# Side-chain swaps in a minibinder against an Oscillospiraceae HIT family protein

The site on this HIT family protein from Oscillospiraceae poses a mixed chemical problem. Nonpolar side chains lie beside charged ones and beside the exposed backbone where a helix ends. A binder must cover the greasy surface while compensating any polar groups it takes out of water. All structures and outcomes here come from a prediction model, and no binding has been measured in an assay.

Target sequence: MKSAEPCMYCQEDNRLCELMLKVAKLDTSTVYLYRETSYPGRCVLAVNRHVHKLTELSEEERNGLFREVTLVAGAIISLYGPQHMNYLILGDKSPHLHVHLVPKYQDGKDWGSVFQMMPSPSKFLEDQEYSRQIALLRQELMGS

Starting binder, 71 residues: QISPELVPLMAPKVKRQLELRAAAAGGGFSPKSQEIFNRIENEPEEYFQELARKDPEAFRRLARFAKRRYQ

Computed backbone of the complex, before any changes:
Amino acid sequence: MKSAEPCMYCQEDNRLCELMLKVAKLDTSTVYLYRETSYPGRCVLAVNRHVHKLTELSEEERNGLFREVTLVAGAIISLYGPQHMNYLILGDKSPHLHVHLVPKYQDGKDWGSVFQMMPSPSKFLEDQEYSRQIALLRQELMGS
Amino acid sequence: QISPELVPLMAPKVKRQLELRAAAAGGGFSPKSQEIFNRIENEPEEYFQELARKDPEAFRRLARFAKRRYQ
């Protein structure tokens, strides 16, 4: 009942901005670059409508979401060159339907095991570097 | 044994990937990334021939990405 008013994805408020930065709004979802950078290139796609479960999506929304997941994963692969992508849908604490796209590198953190949702210690970049990565992601999404 | 036109396409792409990863990790190449960057700078054909032998799937993936802009 009370989740809609405090939903950070719907409000796009400071809670969301402290975790991730908007890259682009697509037809079905909005793409964010995650601020914590232990897995370089990690993004989140949040469905544009406030729904909690995959089963609440129309067929068109399901197809659109996974088309966009594939499009964004392709951009990440092209820009960062990960050896494998991990994909995760949770929602226990933040139920607005969203997908984590987590690049994994053979010489990087947690190769061969489950990625950490919020790594400790956390790693962050200067604002200028986030802006540069966002610009590259936008360019790759448009030029694909 | 690899197409000679692929190296000029793959080399800059891999270098840009390594640079972006280093920046996104907070600056500086990992030792492995630095090694790969230096190999591509000094002996790119040998590096990619070796990649094709030792990790054919990684090579094919890079070749497909490089060719997308070739057309």
């Amino acid at each position: 009942m009370k989740s809609a008013e405090p939903c950070m994805y719907c409000q796009e408020d400071n809670r969301l901005c402290e975790l991730m930065l908007k890259v682009a709004k697509l037809d079905t979802s909005t793409v964010y670059l995650y601020r914590e950078t232990s897995y370089p290139g990690r993004c989140v796609l949040a469905v544009n409508r406030h729904v909690h479960k995959l089963t609440e999506l129309s067929e068109e929304e399901r197809n659109g979401l996974f088309r966009e997941v594939t499009l964004v994963a392709g951009a990440i692969i092209s820009l960062y060159g990960p050896q494998h992508m991990n994909y995760l849908i949770l929602g226990d604490k933040s139920p607005h339907l969203h997908v984590h796209l987590v690049p994994k590198y053979q010489d990087g953190k947690d190769w061969g095991s489950v990625f950490q949702m919020m790594p400790s210690p956390s790693k962050f970049l200067e604002d200028q570097e986030y802006s540069r990565q966002i610009a590259l992601l936008r360019q790759e999404l448009m030029g694909s | 044994q690899i197409s000679p036109e692929l190296v000029p396409l793959m080399a800059p792409k891999v270098k840009r990937q390594l640079e972006l990863r280093a920046a996104a990790a907070g600056g500086g190449f990992s030792p492995k990334s630095q090694e790969i960057f230096n190999r591509i700078e000094n002996e790119p054909e040998e590096y990619f021939q070796e990649l094709a032998r030792k990790d054919p799937e990684a090579f094919r993936r890079l070749a497909r990405f490089a060719k997308r802009r070739y057309q």

Each trial is compared with the parent, the best design so far. Swapped residues belong to the binder, and the residues they contact belong to the target.

## 1. p.Ala25Leu + p.Arg68Phe

Ala25, in helix 1, hydrogen-bonds through its backbone to Lys123, while Arg68, in helix 4, grazes Ser78 and Glu140. The pair ranks better and becomes the parent. Leu25 packs on Ser38 and Pro40, Phe68 finds no steady partner, and the binder's Lys13 gains a hydrogen bond to the Ser78 backbone. Neither swap can be credited alone.

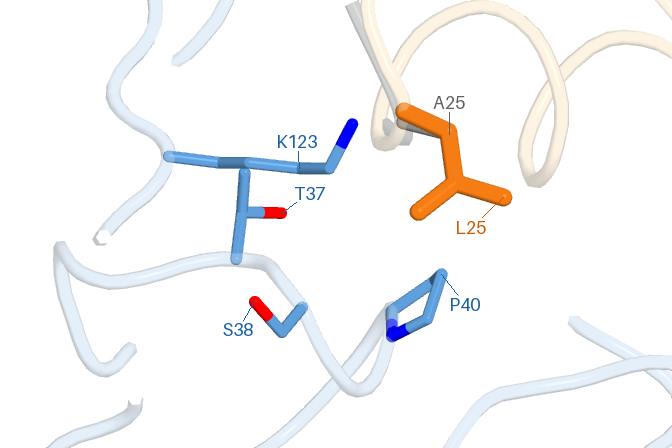
p.Ala25Leu near Thr37, Ser38, Pro40 and Lys123, with the old side chain gray, the new one orange and target residues blue. These views use one predicted model apiece and draw its polar contacts as dashes; the text counts only contacts that most of the models share.

## 2. p.Arg21Lys + p.Ser33Thr + p.Arg61Pro

Arg21 (helix 1) hydrogen-bonds to the Tyr80 backbone and packs on Tyr80 and Tyr105. Ser33 (helix 2) brushes Asp107, and Arg61 (helix 4) brushes Ile77. This variant ranks worse. Lys21 packs on Pro40 and Tyr105 and forms a salt bridge with Asp107, but the backbone bond is gone. Proline may also distort helix 4, where the binder's Phe65 leaves Ile77 and Ser78.

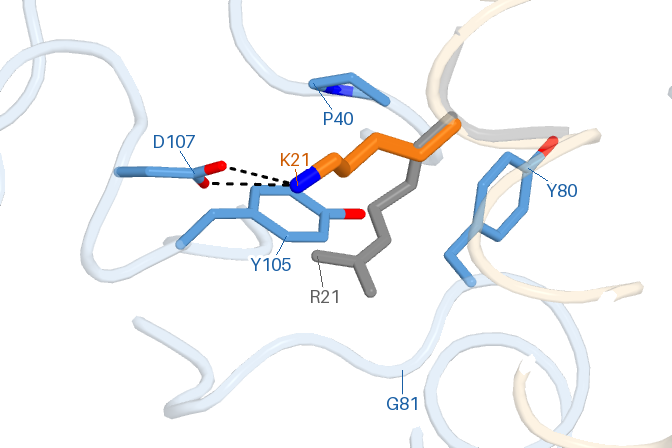
p.Arg21Lys near Tyr80, Tyr105 and Asp107.

## 3. p.Gln17Ile + p.Ala58Tyr + p.Arg61Gln

Gln17 (helix 1) hydrogen-bonds to the Ser78 backbone and rests on Tyr80 and Gly81. In helix 4, Ala58 has no lasting contact and Arg61 only skims Ile77. The combination ranks better and is carried forward.

Ile17 keeps the packing without the hydrogen bond. Tyr58 bonds to the Gly81 backbone and packs on Gly81 and Gln83, while Gln61 lies on Ile77 and bonds to the Pro82 backbone. The binder's Arg21 also gains a bond to the Gly81 backbone. Fuller engagement of this loop plausibly explains the joint gain.

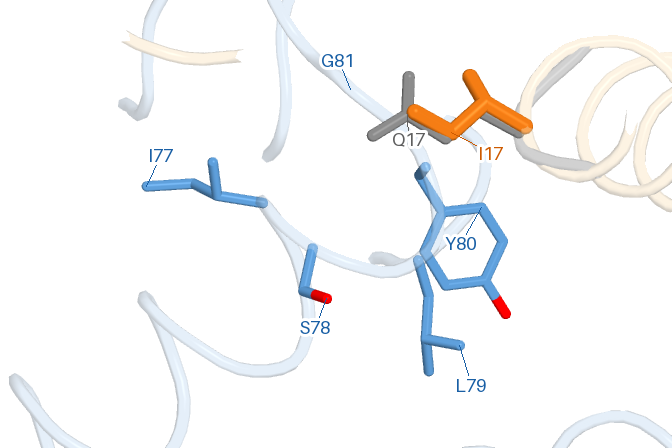
p.Gln17Ile beside Ser78, Tyr80 and Gly81.

## 4. p.Phe68Arg

Phe68, in helix 4, has no steady partner. Restoring arginine ranks about the same, so the parent stays. Arg68 forms a salt bridge with Glu140, perhaps too exposed to water to matter.

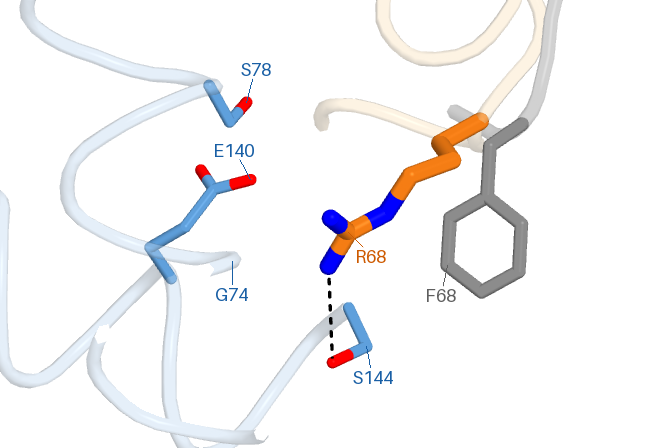
p.Phe68Arg near Ser78 and Glu140.

## 5. p.Lys13Leu + p.Ser33Arg

Lys13, in helix 1, hydrogen-bonds to the side chain and backbone of Ser78, and Ser33 lightly touches Asp107. The result ranks far worse. Leu13, whose side chain cannot donate a hydrogen bond, only grazes Ser78. Arg33 pairs with Asp107, but the binder's Ser30 and Lys32 lose that partner. Either disruption could be responsible.

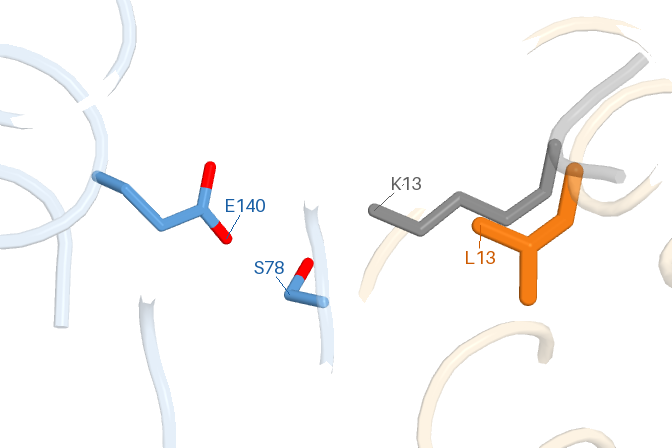
p.Lys13Leu near Ser78 and Glu140.

## 6. p.Tyr58His

Tyr58 bonds to the Gly81 backbone and packs on Gly81 and Gln83. Histidine ranks worse. It packs on and hydrogen-bonds to Gln83 but loses Gly81, suggesting that the shorter side chain cannot match the reach of tyrosine's hydroxyl.

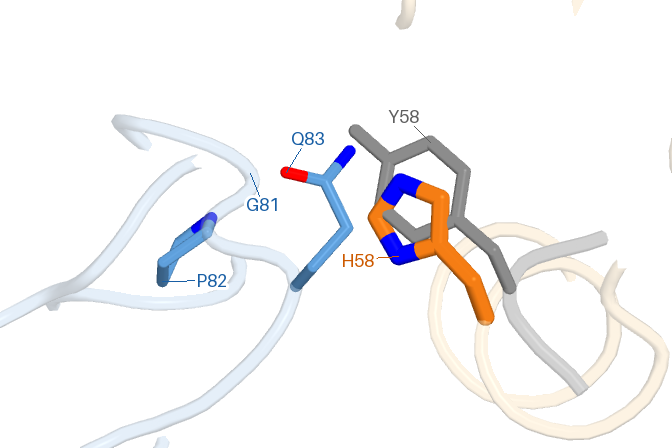
p.Tyr58His beside Gly81, Pro82 and Gln83.

## 7. p.Leu20Met + p.Leu25Arg

In helix 1, Leu20 sits against Leu79, Tyr80, Gln133 and Leu136, while Leu25 packs on Pro40 and bonds through its backbone to Lys123. Together the swaps rank worse. Met20 keeps the same neighbours. Arg25 trades its contacts for a salt bridge with Asp107, and the binder's Ser30 loses its bond there, possibly a poor exchange.

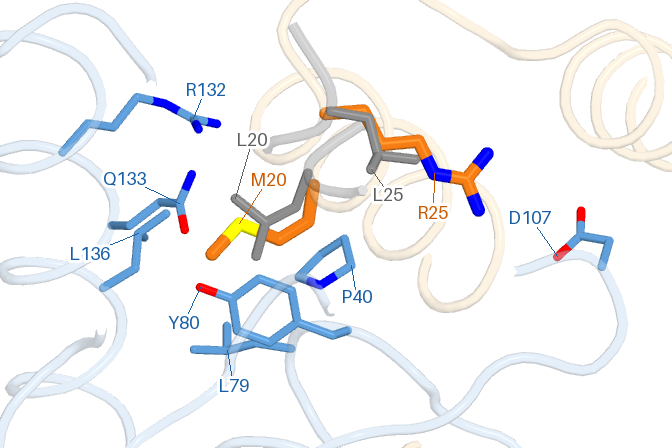
p.Leu20Met + p.Leu25Arg with Pro40, Tyr80, Asp107 and Leu136.

## 8. p.Ala23Glu + p.Ser30Gly + p.Phe65Leu

Ala23 (helix 1) skims Leu125, Glu129, Arg132 and Gln133. Ser30, in a loop, hydrogen-bonds to Asp107, and Phe65 (helix 4) covers Gly74, Ile77 and Ser78. The variant ranks far worse. Glu23 pairs with Arg132 but approaches the like-charged Glu129, Gly30 loses its bond, and Leu65 no longer reaches Gly74. The binder's Lys13 also releases the Ser78 side chain, so several causes are possible.

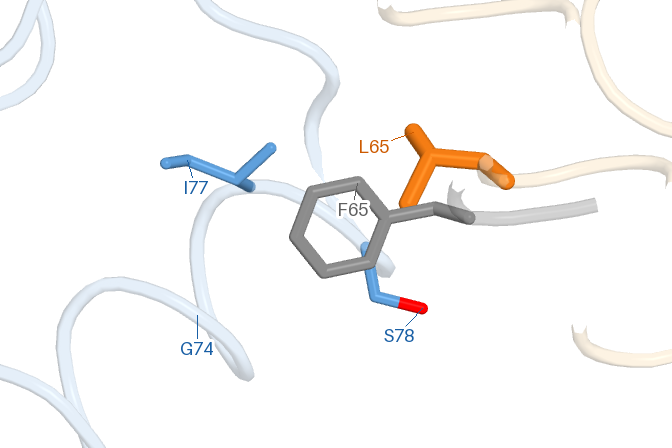
p.Phe65Leu near Gly74, Ile77 and Ser78.

## 9. p.Arg21Pro + p.Gly26Ala

Arg21 bonds to the backbone of Tyr80 and Gly81 and packs on Tyr105, whereas Gly26, in a loop, brushes Leu125. This pair ranks far worse, and the binder cannot be placed reliably. Proline lacks arginine's hydrogen-bond donors and tends to break helices, a likely cause, although Ala26 may contribute.

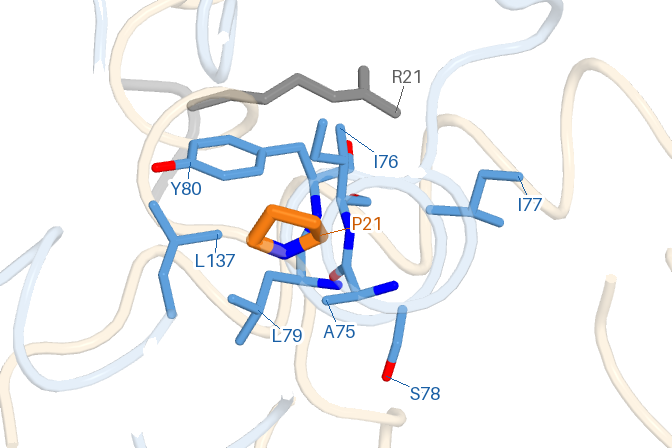
p.Arg21Pro laid onto the parent's pose, near Ser78, Leu79 and Tyr80.

## 10. p.Gly26Met + p.Lys32Tyr + p.Tyr58Leu

Gly26 lies lightly against Leu125, Lys32 (helix 2) packs on Asp107, and Tyr58 engages Gly81 and Gln83. The design ranks far worse, with no dependable binding geometry. Leucine lacks the hydroxyl that can bond to Gly81, but losing the loop glycine's flexibility or the lysine's charge could matter too.

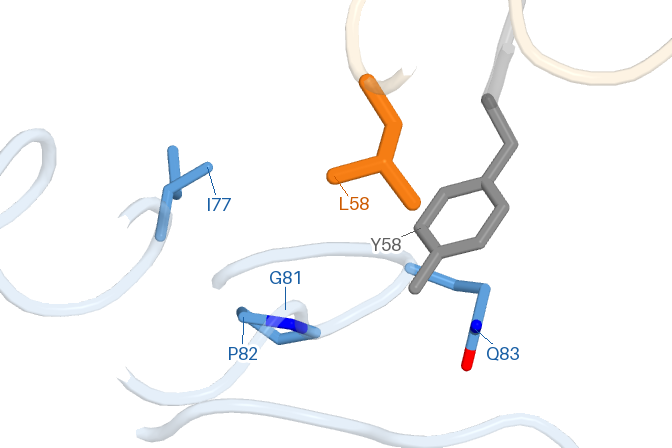
p.Tyr58Leu near Ile77, Gly81, Pro82 and Gln83.

## 11. p.Ala23Arg

Ala23 makes glancing contact with Leu125, Glu129, Arg132 and Gln133. Arginine leaves the ranking essentially unchanged and is not kept. It packs on Glu129 and Arg132, but repulsion from the latter may cancel any benefit.

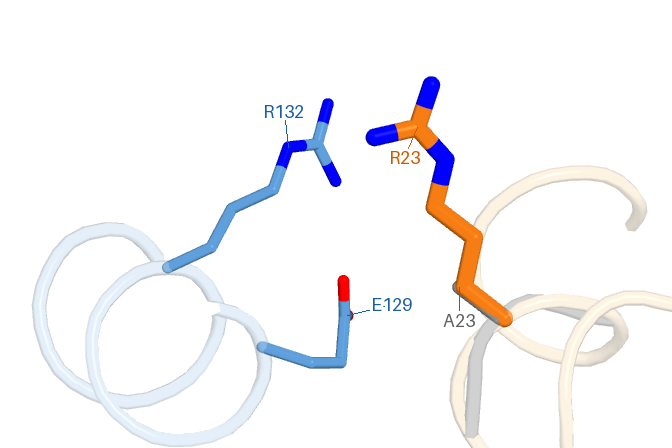
p.Ala23Arg near Glu129 and Arg132.

## 12. p.Leu20Val + p.Phe65Val

Leu20 contacts Leu79, Tyr80, Gln133 and Leu136, and Phe65 contacts Gly74, Ile77 and Ser78. The double swap ranks better and becomes the parent. Val20 retains Tyr80 and Leu136, and Val65 retains only Ser78. Smaller side chains might let the helices settle more comfortably, but the reduced contacts do not themselves explain the gain.

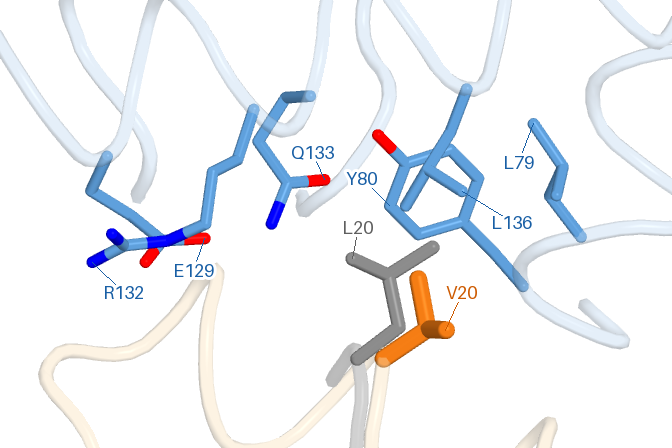
p.Leu20Val near Leu79, Tyr80, Gln133 and Leu136.

## 13. p.Lys13Gly + p.Ile17Phe + p.Ser30Thr

Lys13 bonds to the Ser78 backbone, Ile17 packs on Tyr80 and Gly81, and Ser30 only brushes Asp107 in this parent. These swaps rank far worse and leave the binder's position uncertain. Glycine removes a donor and may loosen helix 1, while phenylalanine may crowd the target's loop.

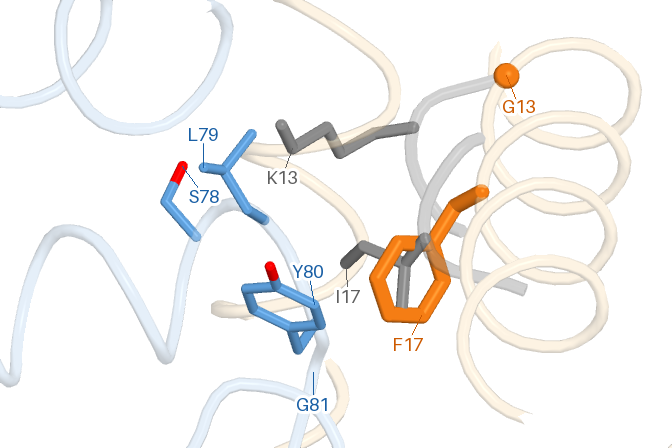
p.Lys13Gly + p.Ile17Phe near Ser78, Tyr80 and Gly81.

## 14. p.Leu25Ala

Leu25 rests on Pro40 and bonds through its backbone to Lys123. The return to alanine ranks better and is kept. The backbone bond persists, and the binder's Ala24 gains packing on Tyr80, perhaps because less bulk lets helix 1 sit closer. Leucine is therefore dispensable here, and the gain in trial 1 remains unexplained.

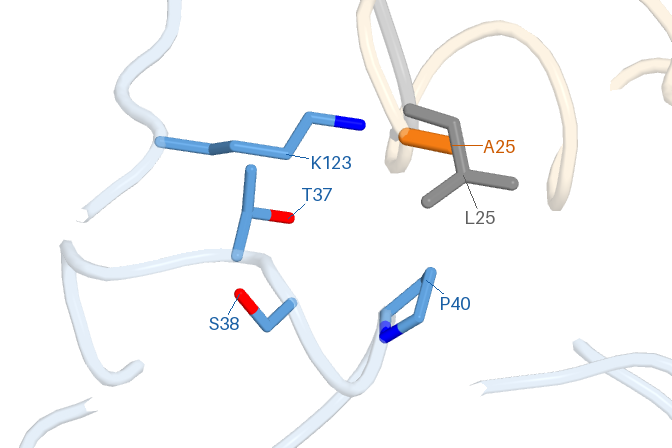
p.Leu25Ala near Thr37, Ser38, Pro40 and Lys123.

## 15. p.Gln61Val

Gln61 packs on Ile77 and hydrogen-bonds to the Pro82 backbone. Valine ranks far worse. It hardly reaches Ile77 and loses the bond, which suggests that this position needs both length and a polar tip.

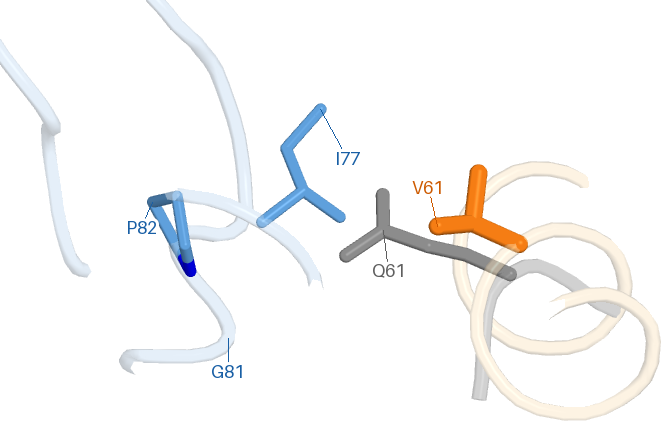
p.Gln61Val near Ile77, Gly81 and Pro82.

## 16. p.Arg16Val + p.Arg21Val

In helix 1, Arg16 grazes Leu136, while Arg21 holds the Tyr80 and Gly81 backbone and lies on Tyr105. The variant ranks far worse, and no trustworthy complex emerges. Losing Arg21's hydrogen bonds is the likelier cause, though the swaps are not separated.

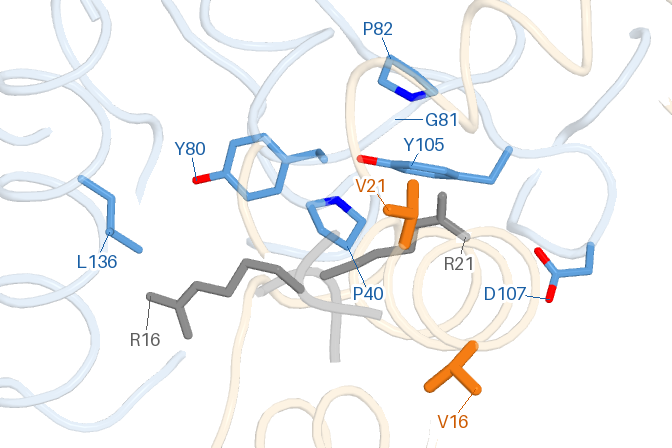
p.Arg16Val + p.Arg21Val laid onto the parent's pose, near Tyr80, Gly81, Tyr105 and Leu136.

## 17. p.Ala23Arg

In the current parent, Ala23 skims Leu125, Glu129 and Gln133. Arginine again ranks about level, and alanine stays. Arg23 now forms a salt bridge with Glu129 but remains near Arg132, so attraction and repulsion may balance.

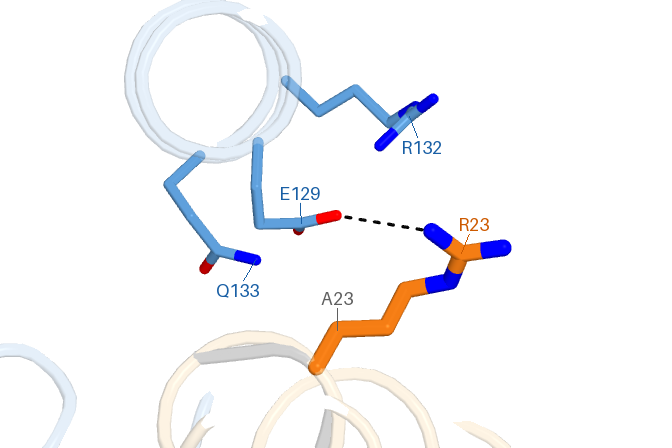
p.Ala23Arg near Glu129, Arg132 and Gln133.

## 18. p.Ala23Pro + p.Val65Ile

Ala23 lies at the edge of the interface near Glu129, and Val65 packs on Ser78. The pair ranks far worse, without a reliable placement. Proline probably disrupts helix 1, although an effect of the larger Ile65 cannot be excluded.

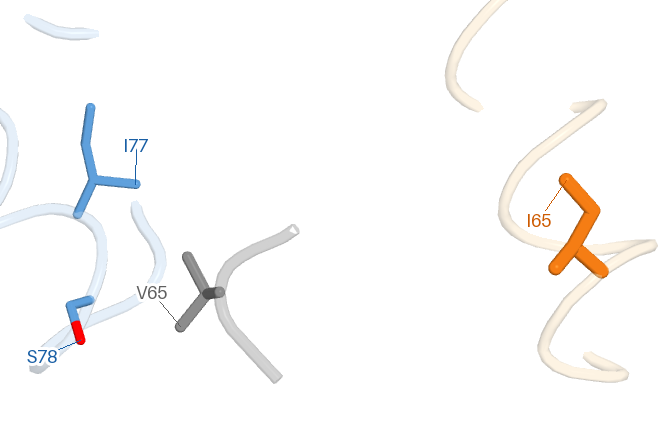
p.Val65Ile laid onto the parent's pose, near Ile77 and Ser78.

## The best design and what the target favors

The design from trial 14 is best overall, ranking far better than the start with a confidently predicted interface. It carries p.Gln17Ile + p.Leu20Val + p.Ala58Tyr + p.Arg61Gln + p.Phe65Val + p.Arg68Phe.

Final binder: QISPELVPLMAPKVKRILEVRAAAAGGGFSPKSQEIFNRIENEPEEYFQELARKDPEYFRQLARVAKFRYQ

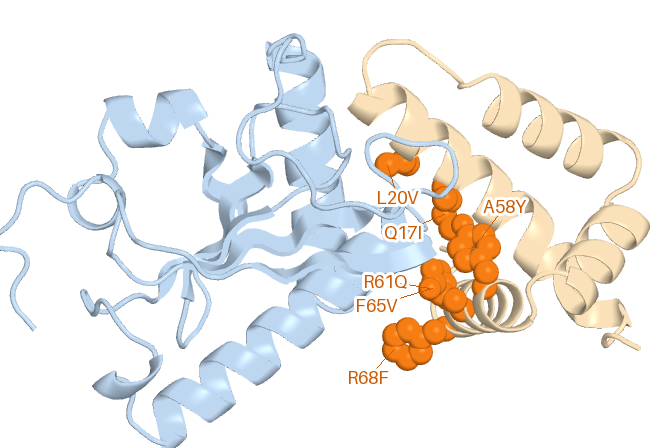
The final complex, with the target pale blue, the binder pale orange and side chains changed from the start as orange spheres.

The predictions favor long, hydrogen-bonding side chains directed at the target's backbone from Ser78 to Pro82. Binder Tyr58 and Gln61 have the clearest support, since single replacements of each rank lower. Lys13 and Arg21 appear important too, although they change only alongside other swaps.

Around these, the predictions favor compact nonpolar residues: binder Ile17 and Val20 against the target's Tyr80, Val65 against its Ser78, and alanines at 24 and 25, whose backbone bonds to its Thr37 and Lys123. Binder Ser30 and Lys32 cover the target's Asp107.

Added salt bridges to the target's Glu129 or Glu140 bring no predicted gain, and those to its Asp107 appear only in lower-ranking variants. The predictions argue against prolines in the contacting helices, extra bulk at binder position 25, and shortening the side chains that reach the target's backbone.